Side-chain preferences of a minibinder against ribosomal protein uL22c

The starting design is an 80-residue minibinder that lays three helices and a long loop against a mostly helical face of its target, the large ribosomal subunit protein uL22c.

Target sequence: MILSLNSPNVAVPTAKYIRMSPSKIQRVLNQIRGKSYKESLMILEFMPYAACKPVLQAVQSAGANAQHNKGINKNDLVVSLASVDNGPVLRRFRPRAQGRGFKIQKFTSHIRIGVQKQVNF

Starting design: SYSKEMVLTAISLLLKALGVPLEDIKTPEEIRENLRRFFDMVFPPDEEIDEELDEELQRQVEERIDKLVRLWAKLKREEQ

The two are predicted to dock like this:
């Protein structure tokens, strides 16, 4: 993927160890990629899964960093980067009544959120 | 607690992802169906191998839809 932007991403905070599979978190990120800062927060606020809270916090951190470091009004920001990487896979042993058990896998994700100043004429 | 403007804006944003303008919606049943379609797009059932987590996720989705439908209906009654 080529990031062809006139303004580079101002801040790219990460959120690690999100207890949601990379495929599910990618669907969440698809809903906020390209949205304004305000719109992305509203979308994330009403997401039902608690694992979306770290995503919301990462967006908030990116906005705070842009305002603090570059003086850019949060209302002028757009989410320009929203990517996911695989996190550690957690292995659980699920016991059964007869003493036999089986392993289950619980996926985690790491995300990166970048914002940039919205280019409006 | 959420302001009236925040709730309506949030629902409008969620439905916009489906290409459905909020002003075209007249009934609580229509809001519920469209919110369901949105959350099925983002959190499809049966996509994960962990059935226990999938069931919990679907329960959380149902609870959120119910809350949003109730809030929308209350605000529409107050407008009329």
């Amino acid at each position: 993927m080529i990031l062809s932007l006139n303004s580079p991403n101002v801040a790219v905070p990460t959120a690690k160890y999100i207890r949601m599979s990379p495929s599910k978190i990618q669907r969440v990120l698809n809903q906020i990629r390209g949205k304004s800062y305000k719109e992305s927060l509203m979308i994330l606020e009403f997401m039902p899964y608690a694992a979306c809270k770290p995503v919301l916090q990462a967006v908030q951190s990116a906005g705070a960093n842009a305002q603090h470091n570059k003086g850019i009004n949060k209302n002028d920001l757009v989410v320009s980067l929203a990517s996911v990487d695989n996190g550690p896979v957690l292995r659980r042993f699920r016991p059964r009544a007869q003493g036999r058990g089986f392993k289950i896998q619980k996926f985690t994700s790491h995300i990166r959120i970048g914002v940039q100043k919205q280019v409006n004429f | 607690s959420y302001s009236k403007e925040m709730v309506l804006t949030a629902i409008s944003l969620l439905l916009k992802a489906l290409g459905v303008p909020l002003e075209d919606i007249k009934t609580p049943e229509e809001i519920r169906e469209n919110l369901r379609r949105f959350f099925d797009m983002v959190f499809p059932p049966d996509e994960e191998i962990d059935e226990e987590l999938d069931e919990e996720l679907q329960r959380q989705v149902e609870e959120r839809i119910d809350k949003l439908v109730r809030l929308w209906a209350k605000l529409k009654r107050e407008e009329q």

The binder's first helix rests on target M42, I43 and F46. Binder F38, F39 and V42 on the second helix, with F43 just beyond, cover a largely nonpolar patch around target V28, M47 and P48. The third helix also leans on target P48, while binder E47 and D54 form salt bridges with target R27 and K24, respectively. Every structure here is a computed model, and every effect on binding is predicted rather than measured. Each mutant is made from, and ranked against, the best design so far, which I call the template.

V42Y ranks worse than the starting design. The valine, at the end of the second helix, fits against target R27, V28 and Q31, whereas tyrosine keeps only R27. Binder F38 also loses touch with target Q31, so the ring is probably too bulky for this spot.

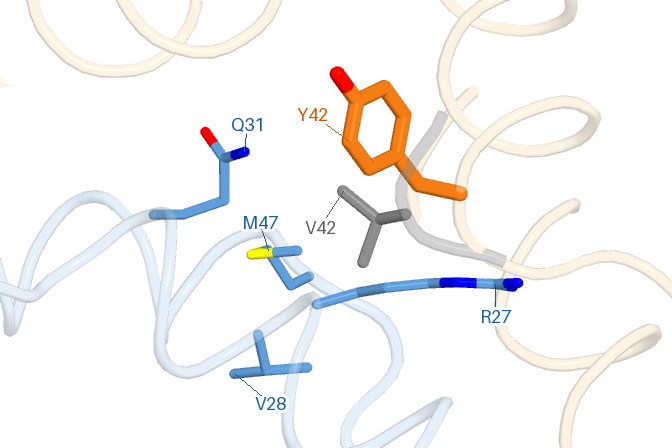
V42Y, with the old side chain in gray, the new one in orange, and target R27, V28, Q31 and M47 in blue. Only one of the repeated predictions is pictured each time, with dashes for its possible hydrogen bonds; some don't hold up in repeat predictions, and the text doesn't count them.

V42D ranks far worse. The mutant has no reliable placement on the target, so there are no new contacts to read. Although target R27 is nearby, I suspect that a carboxylate is costly where valine covered the nonpolar target V28.

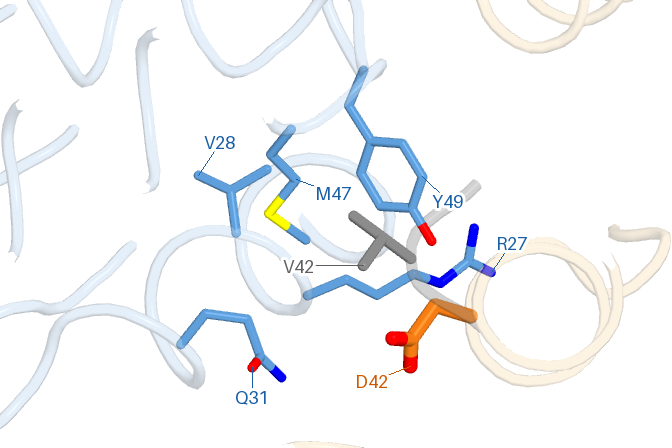
V42D beside target R27, V28, Q31, M47 and Y49.

F38S+L53W also ranks far worse, with no convincing bound arrangement. Serine removes a ring that lay against target Q31 and M47, and tryptophan adds bulk where a third-helix leucine only grazed target Y49. Either could be responsible.

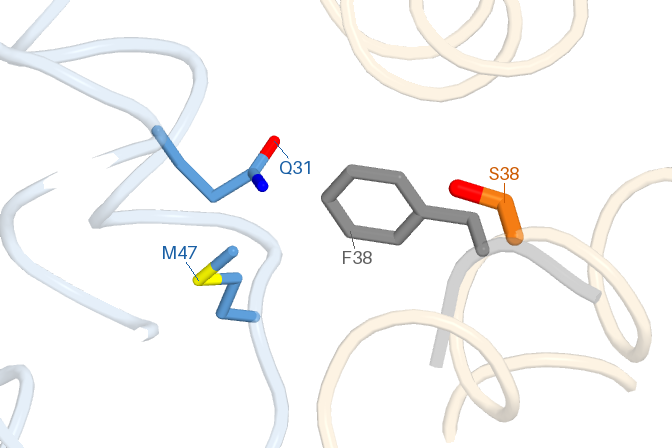
F38S with target Q31 and M47.

With F43S, the ranking is again far worse. This loop phenylalanine reaches target M20, V28, M47 and P48. A small polar serine presumably leaves that hydrophobic space unfilled, and the model no longer docks the binder with any certainty.

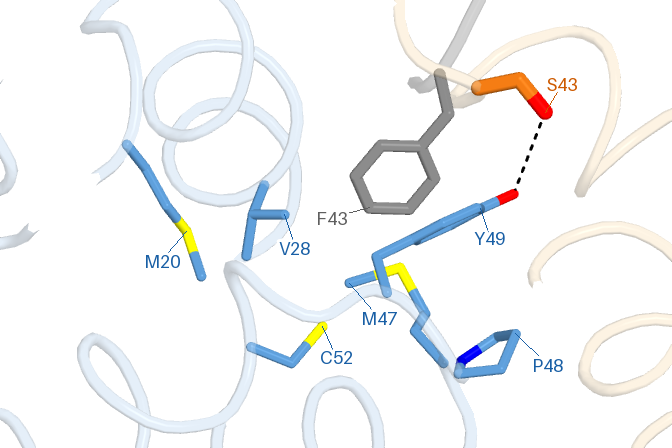
F43S among target M20, V28, M47, P48, Y49 and C52.

F39I ranks better and becomes the template. Phenylalanine touched target P48, while isoleucine meets target F46 and Y49 as the binder shifts. Binder L14 and L35 replace Y2 and A10 against target F46. The gain may come from this reseating as much as from the branched side chain itself.

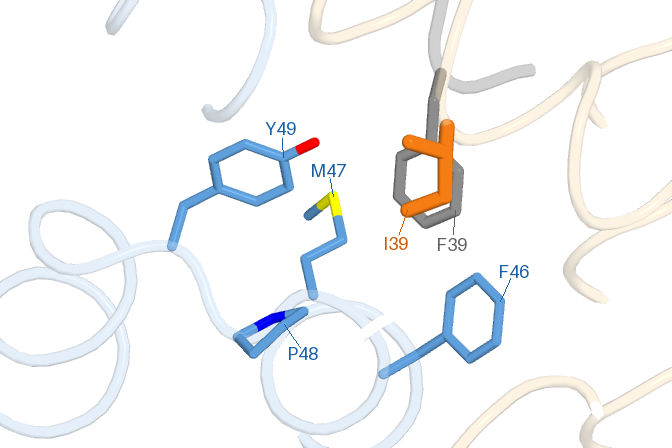
F39I next to target F46, M47, P48 and Y49.

D50E ranks far worse than this new template. The loop aspartate formed a salt bridge with target K24, and the glutamate version cannot be placed reliably. The charge is the same, so perhaps the extra methylene fits poorly in this particular seating of the binder.

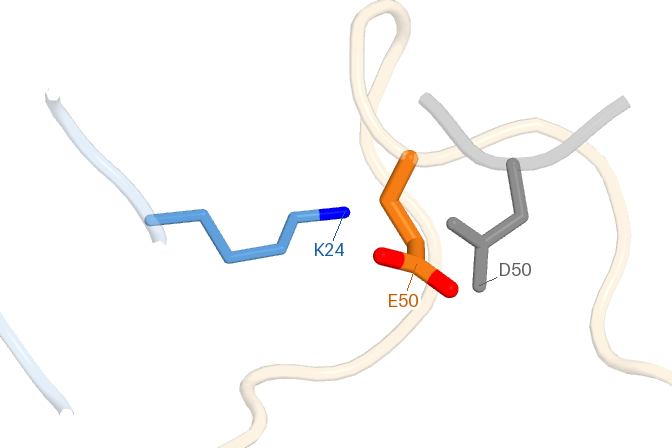
D50E near target K24, with the mutant laid onto the template's pose.

E33R comes out far worse too. Neither side chain at this second-helix position holds a steady contact with the target, and the one change is a new hydrogen bond from binder Y2 to target E45. The contacts do not explain the result.

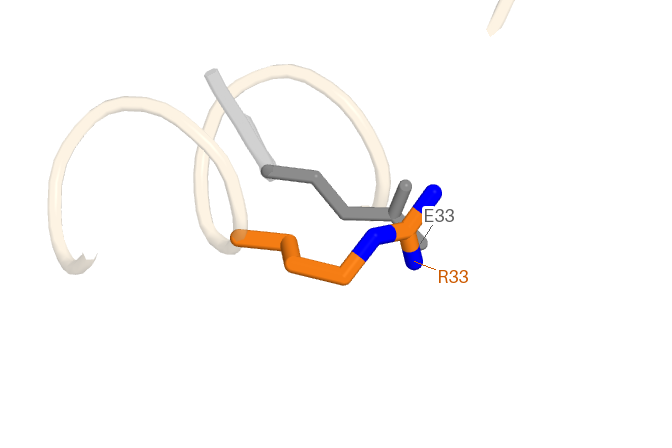
E33R, with no target residue close enough to be drawn.

L57I ranks worse. On the third helix, both leucine and isoleucine lie against target P48 and Y49. Moving the branch closer to the backbone may alter the fit in this template, but the contacts show no cause.

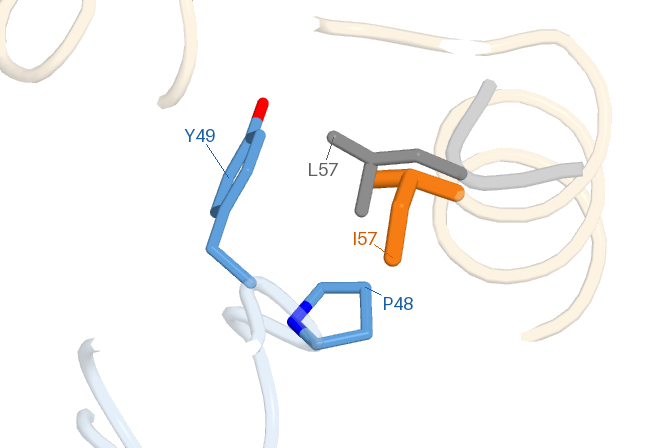
L57I against target P48 and Y49.

F38I ranks far worse. In the template, the ring spans target Q31, F46 and M47, and with isoleucine the binder's position becomes uncertain. Being hydrophobic seems insufficient here, and the reach and flat face of phenylalanine probably matter.

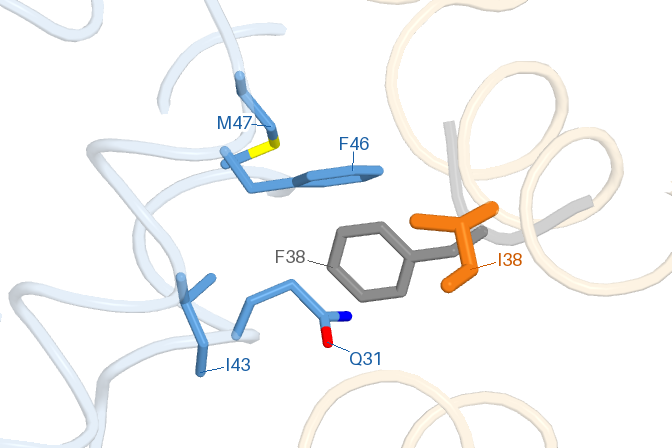
F38I laid onto the template's pose, with target Q31, I43, F46 and M47.

The double mutant F43L+L57Y ranks far worse and yields no dependable complex. It shrinks the residue nestled among target M20, V28, M47, Y49 and C52 while enlarging the one on target P48 and Y49. The two effects cannot be separated.

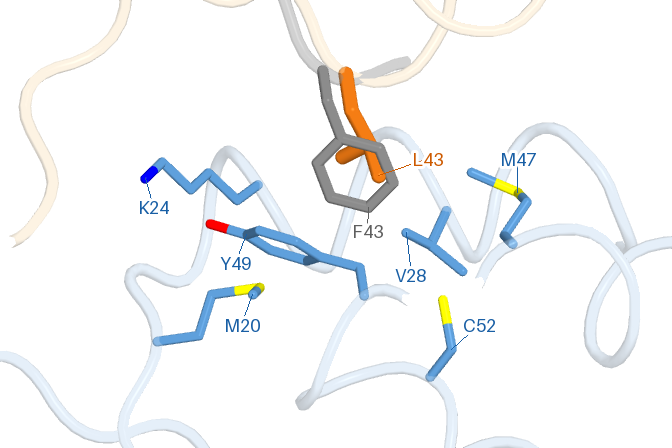
F43L with target M20, K24, V28, M47, Y49 and C52.

F43M alone ranks far worse. Methionine still reaches target M20 and Y49 but gives up V28, M47 and C52. The backbone hydrogen bond from binder V42 to target R27 also goes, as does the salt bridge from binder D50 to target K24. A flexible chain apparently cannot fill this site as the ring does.

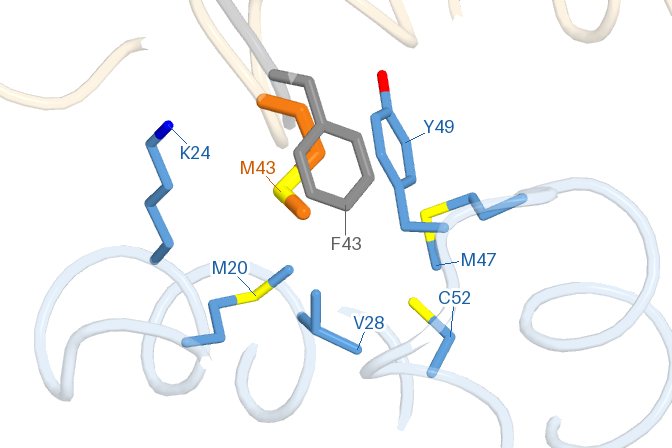
F43M with target M20, K24, V28, M47, Y49 and C52.

V42I+E51R ranks far worse, leaving the binding mode unresolved. Isoleucine adds a carbon where valine already fits against target R27, V28, Q31 and M47. Arginine reverses a third-helix charge that lightly brushed target R94. Crowding and repulsion are both plausible.

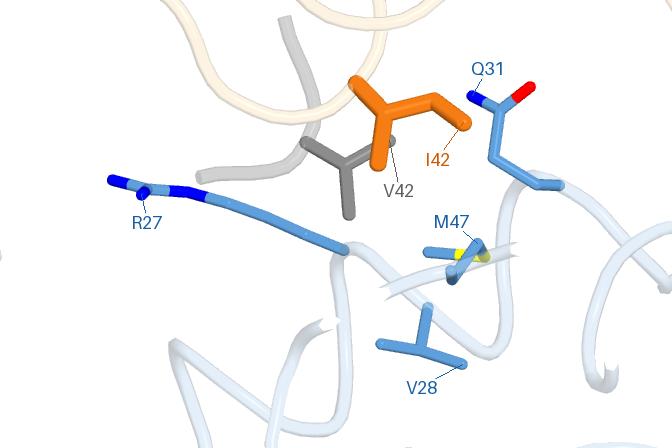
V42I beside target R27, V28, Q31 and M47.

L53E+V61I+R64N, all on the third helix, ranks far worse. Binder E53 gains a salt bridge to target K106, but I61 keeps only target P48, losing Y49. Binder N64 stays on target F46, loses P48, and hydrogen-bonds to the backbone of M47 instead of E45. Binder D50 trades target K24 for R94. The new polar contacts seem not to compensate for the losses, though no one substitution can be blamed.

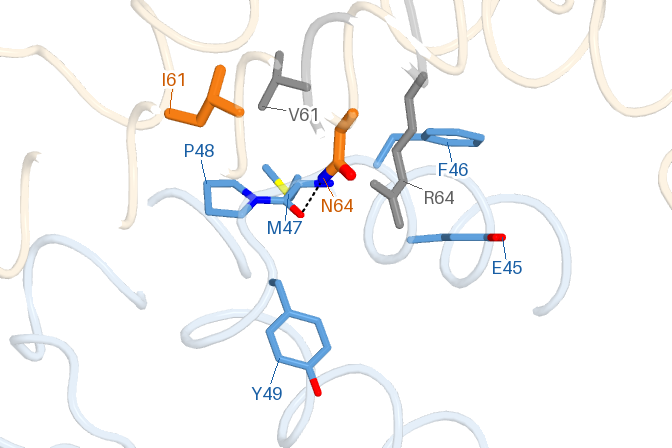
R64N and V61I along target E45, F46, M47, P48 and Y49.

L35F+L57T+L68G likewise ranks far worse. Binder F35 stays on target F46, but T57 loses target Y49 and G68 has no side chain to reach target F46. Binder L14, F38 and I39 leave that ring too, although A10 joins it. Thinner packing may be the cause, and glycine could also loosen the third helix.

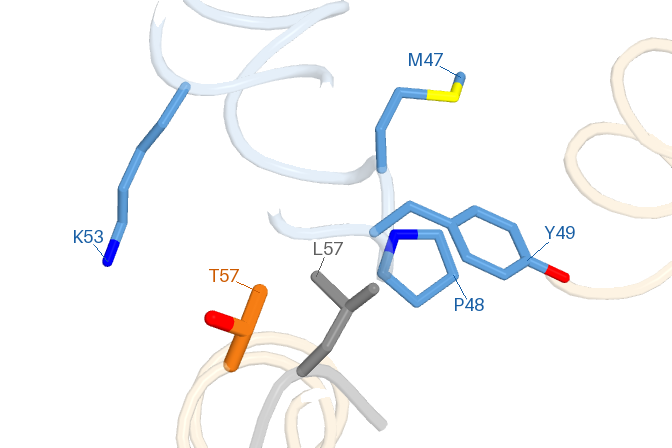
L57T with target M47, P48, Y49 and K53, the old binder laid onto the new pose.

For F38G+I39E+L68V the ranking is far worse, and no trustworthy pose emerges. All three original side chains touched target F46. Removing one, charging another and shortening the third probably strips that ring of much of its nonpolar cover.

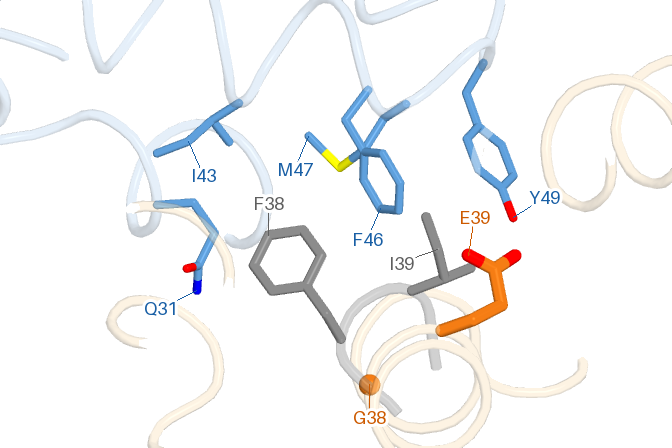
F38G and I39E laid onto the template's pose, with target Q31, I43, F46, M47 and Y49.

I39F+D50E+L57I ranks better, and all three substitutions pass into the template. The binder shifts again, and the restored F39 lies on target M47 instead of F46 and Y49. Binder I57 keeps target P48 and exchanges Y49 for A51, E50 has no steady contact in place of the salt bridge to target K24, and binder Y2 returns to target E45 and F46. D50E and L57I each ranked lower alone alongside I39, so their effects appear to depend on their neighbors and on how the binder sits.

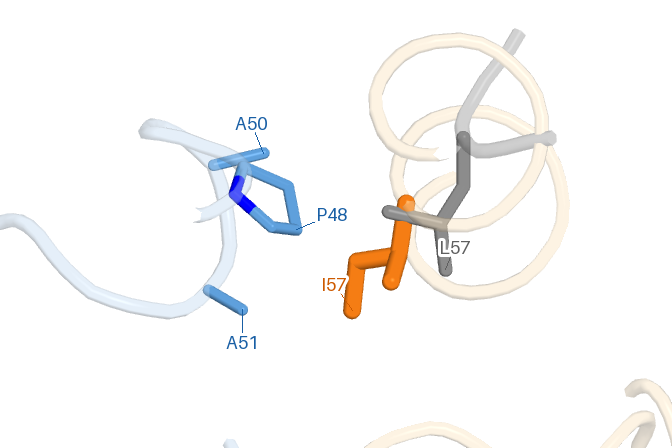
L57I with target P48, A50 and A51, the old binder laid onto the new pose.

F38Y+L53I+Q60E ranks far worse than that template. Binder Y38 keeps the ring's contacts and adds a hydrogen bond to target Q31. However, I53 loses leucine's hold on target M20 and A50, and E60, though still on target P48, loses glutamine's hydrogen bonds to the backbone of target Y49 and A50. Glutamate lacks the amide's hydrogen-bond donor, which may contribute, but that substitution is not tested alone.

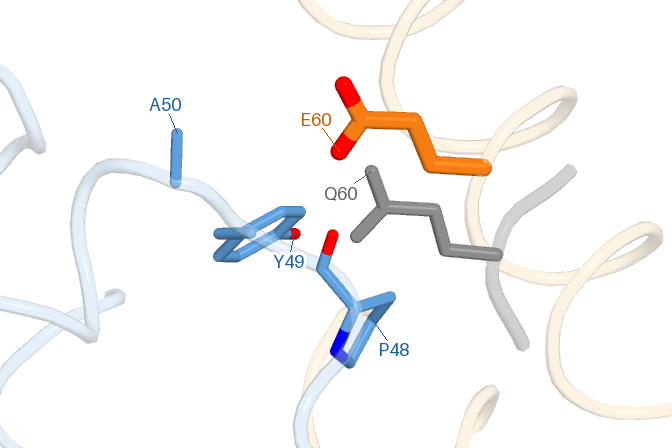
Q60E beside target P48, Y49 and A50.

I31L+R64I ranks better, and both substitutions are kept. Binder position 31, on the second helix, has no steady target contact before or after. At position 64, isoleucine gives up arginine's hydrogen bond to the target M47 backbone but touches target P48 as well as F46 and M47. Better nonpolar cover is a reasonable explanation, although L31 could be helping within the binder.

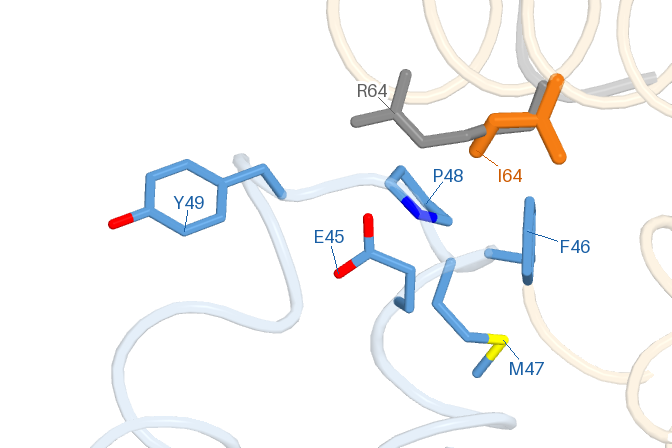
R64I along target E45, F46, M47, P48 and Y49.

This mutant is the best of the series. It ranks far better than the start, its interface is predicted with confidence, and it carries I31L+D50E+L57I+R64I, with position 39 back at phenylalanine.

Final design: SYSKEMVLTAISLLLKALGVPLEDIKTPEELRENLRRFFDMVFPPDEEIEEELDEEIQRQVEEIIDKLVRLWAKLKREEQ

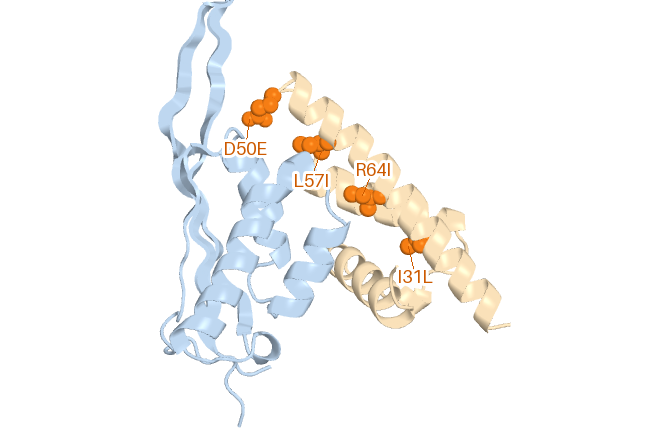
The whole final complex, with the target in pale blue, the binder in pale orange, and side chains that differ from the start as orange spheres.

Against this target, the predictions favor a closely fitted hydrophobic center. That means phenylalanine at binder position 38 against target Q31 and M47, a compact valine at 42 against target R27, V28 and Q31, and phenylalanine at 43 among target V28, M47, P48 and A51. Around it they favor nonpolar cover for the target's F46 to P48 stretch, supplied by binder A10, F39, I57, V61, I64 and L68, with binder T9 and L13 on target M42.

Polar groups suit the rim. In the final model, binder E47, E50 and D54 all pair with target K24, and E47 also with target R27. Binder Q60 hydrogen-bonds to the backbone of target Y49 and A50, and binder Y2 to target E45.

The predictions disfavor replacing the rings at binder positions 38 and 43 with smaller or nonaromatic side chains, adding bulk or charge at 42, reversing the charge at 33, and combinations that gain a polar contact while shedding packing. Binder positions 39, 50 and 57 are best judged together, since substitutions that rank worse singly can rank better in combination.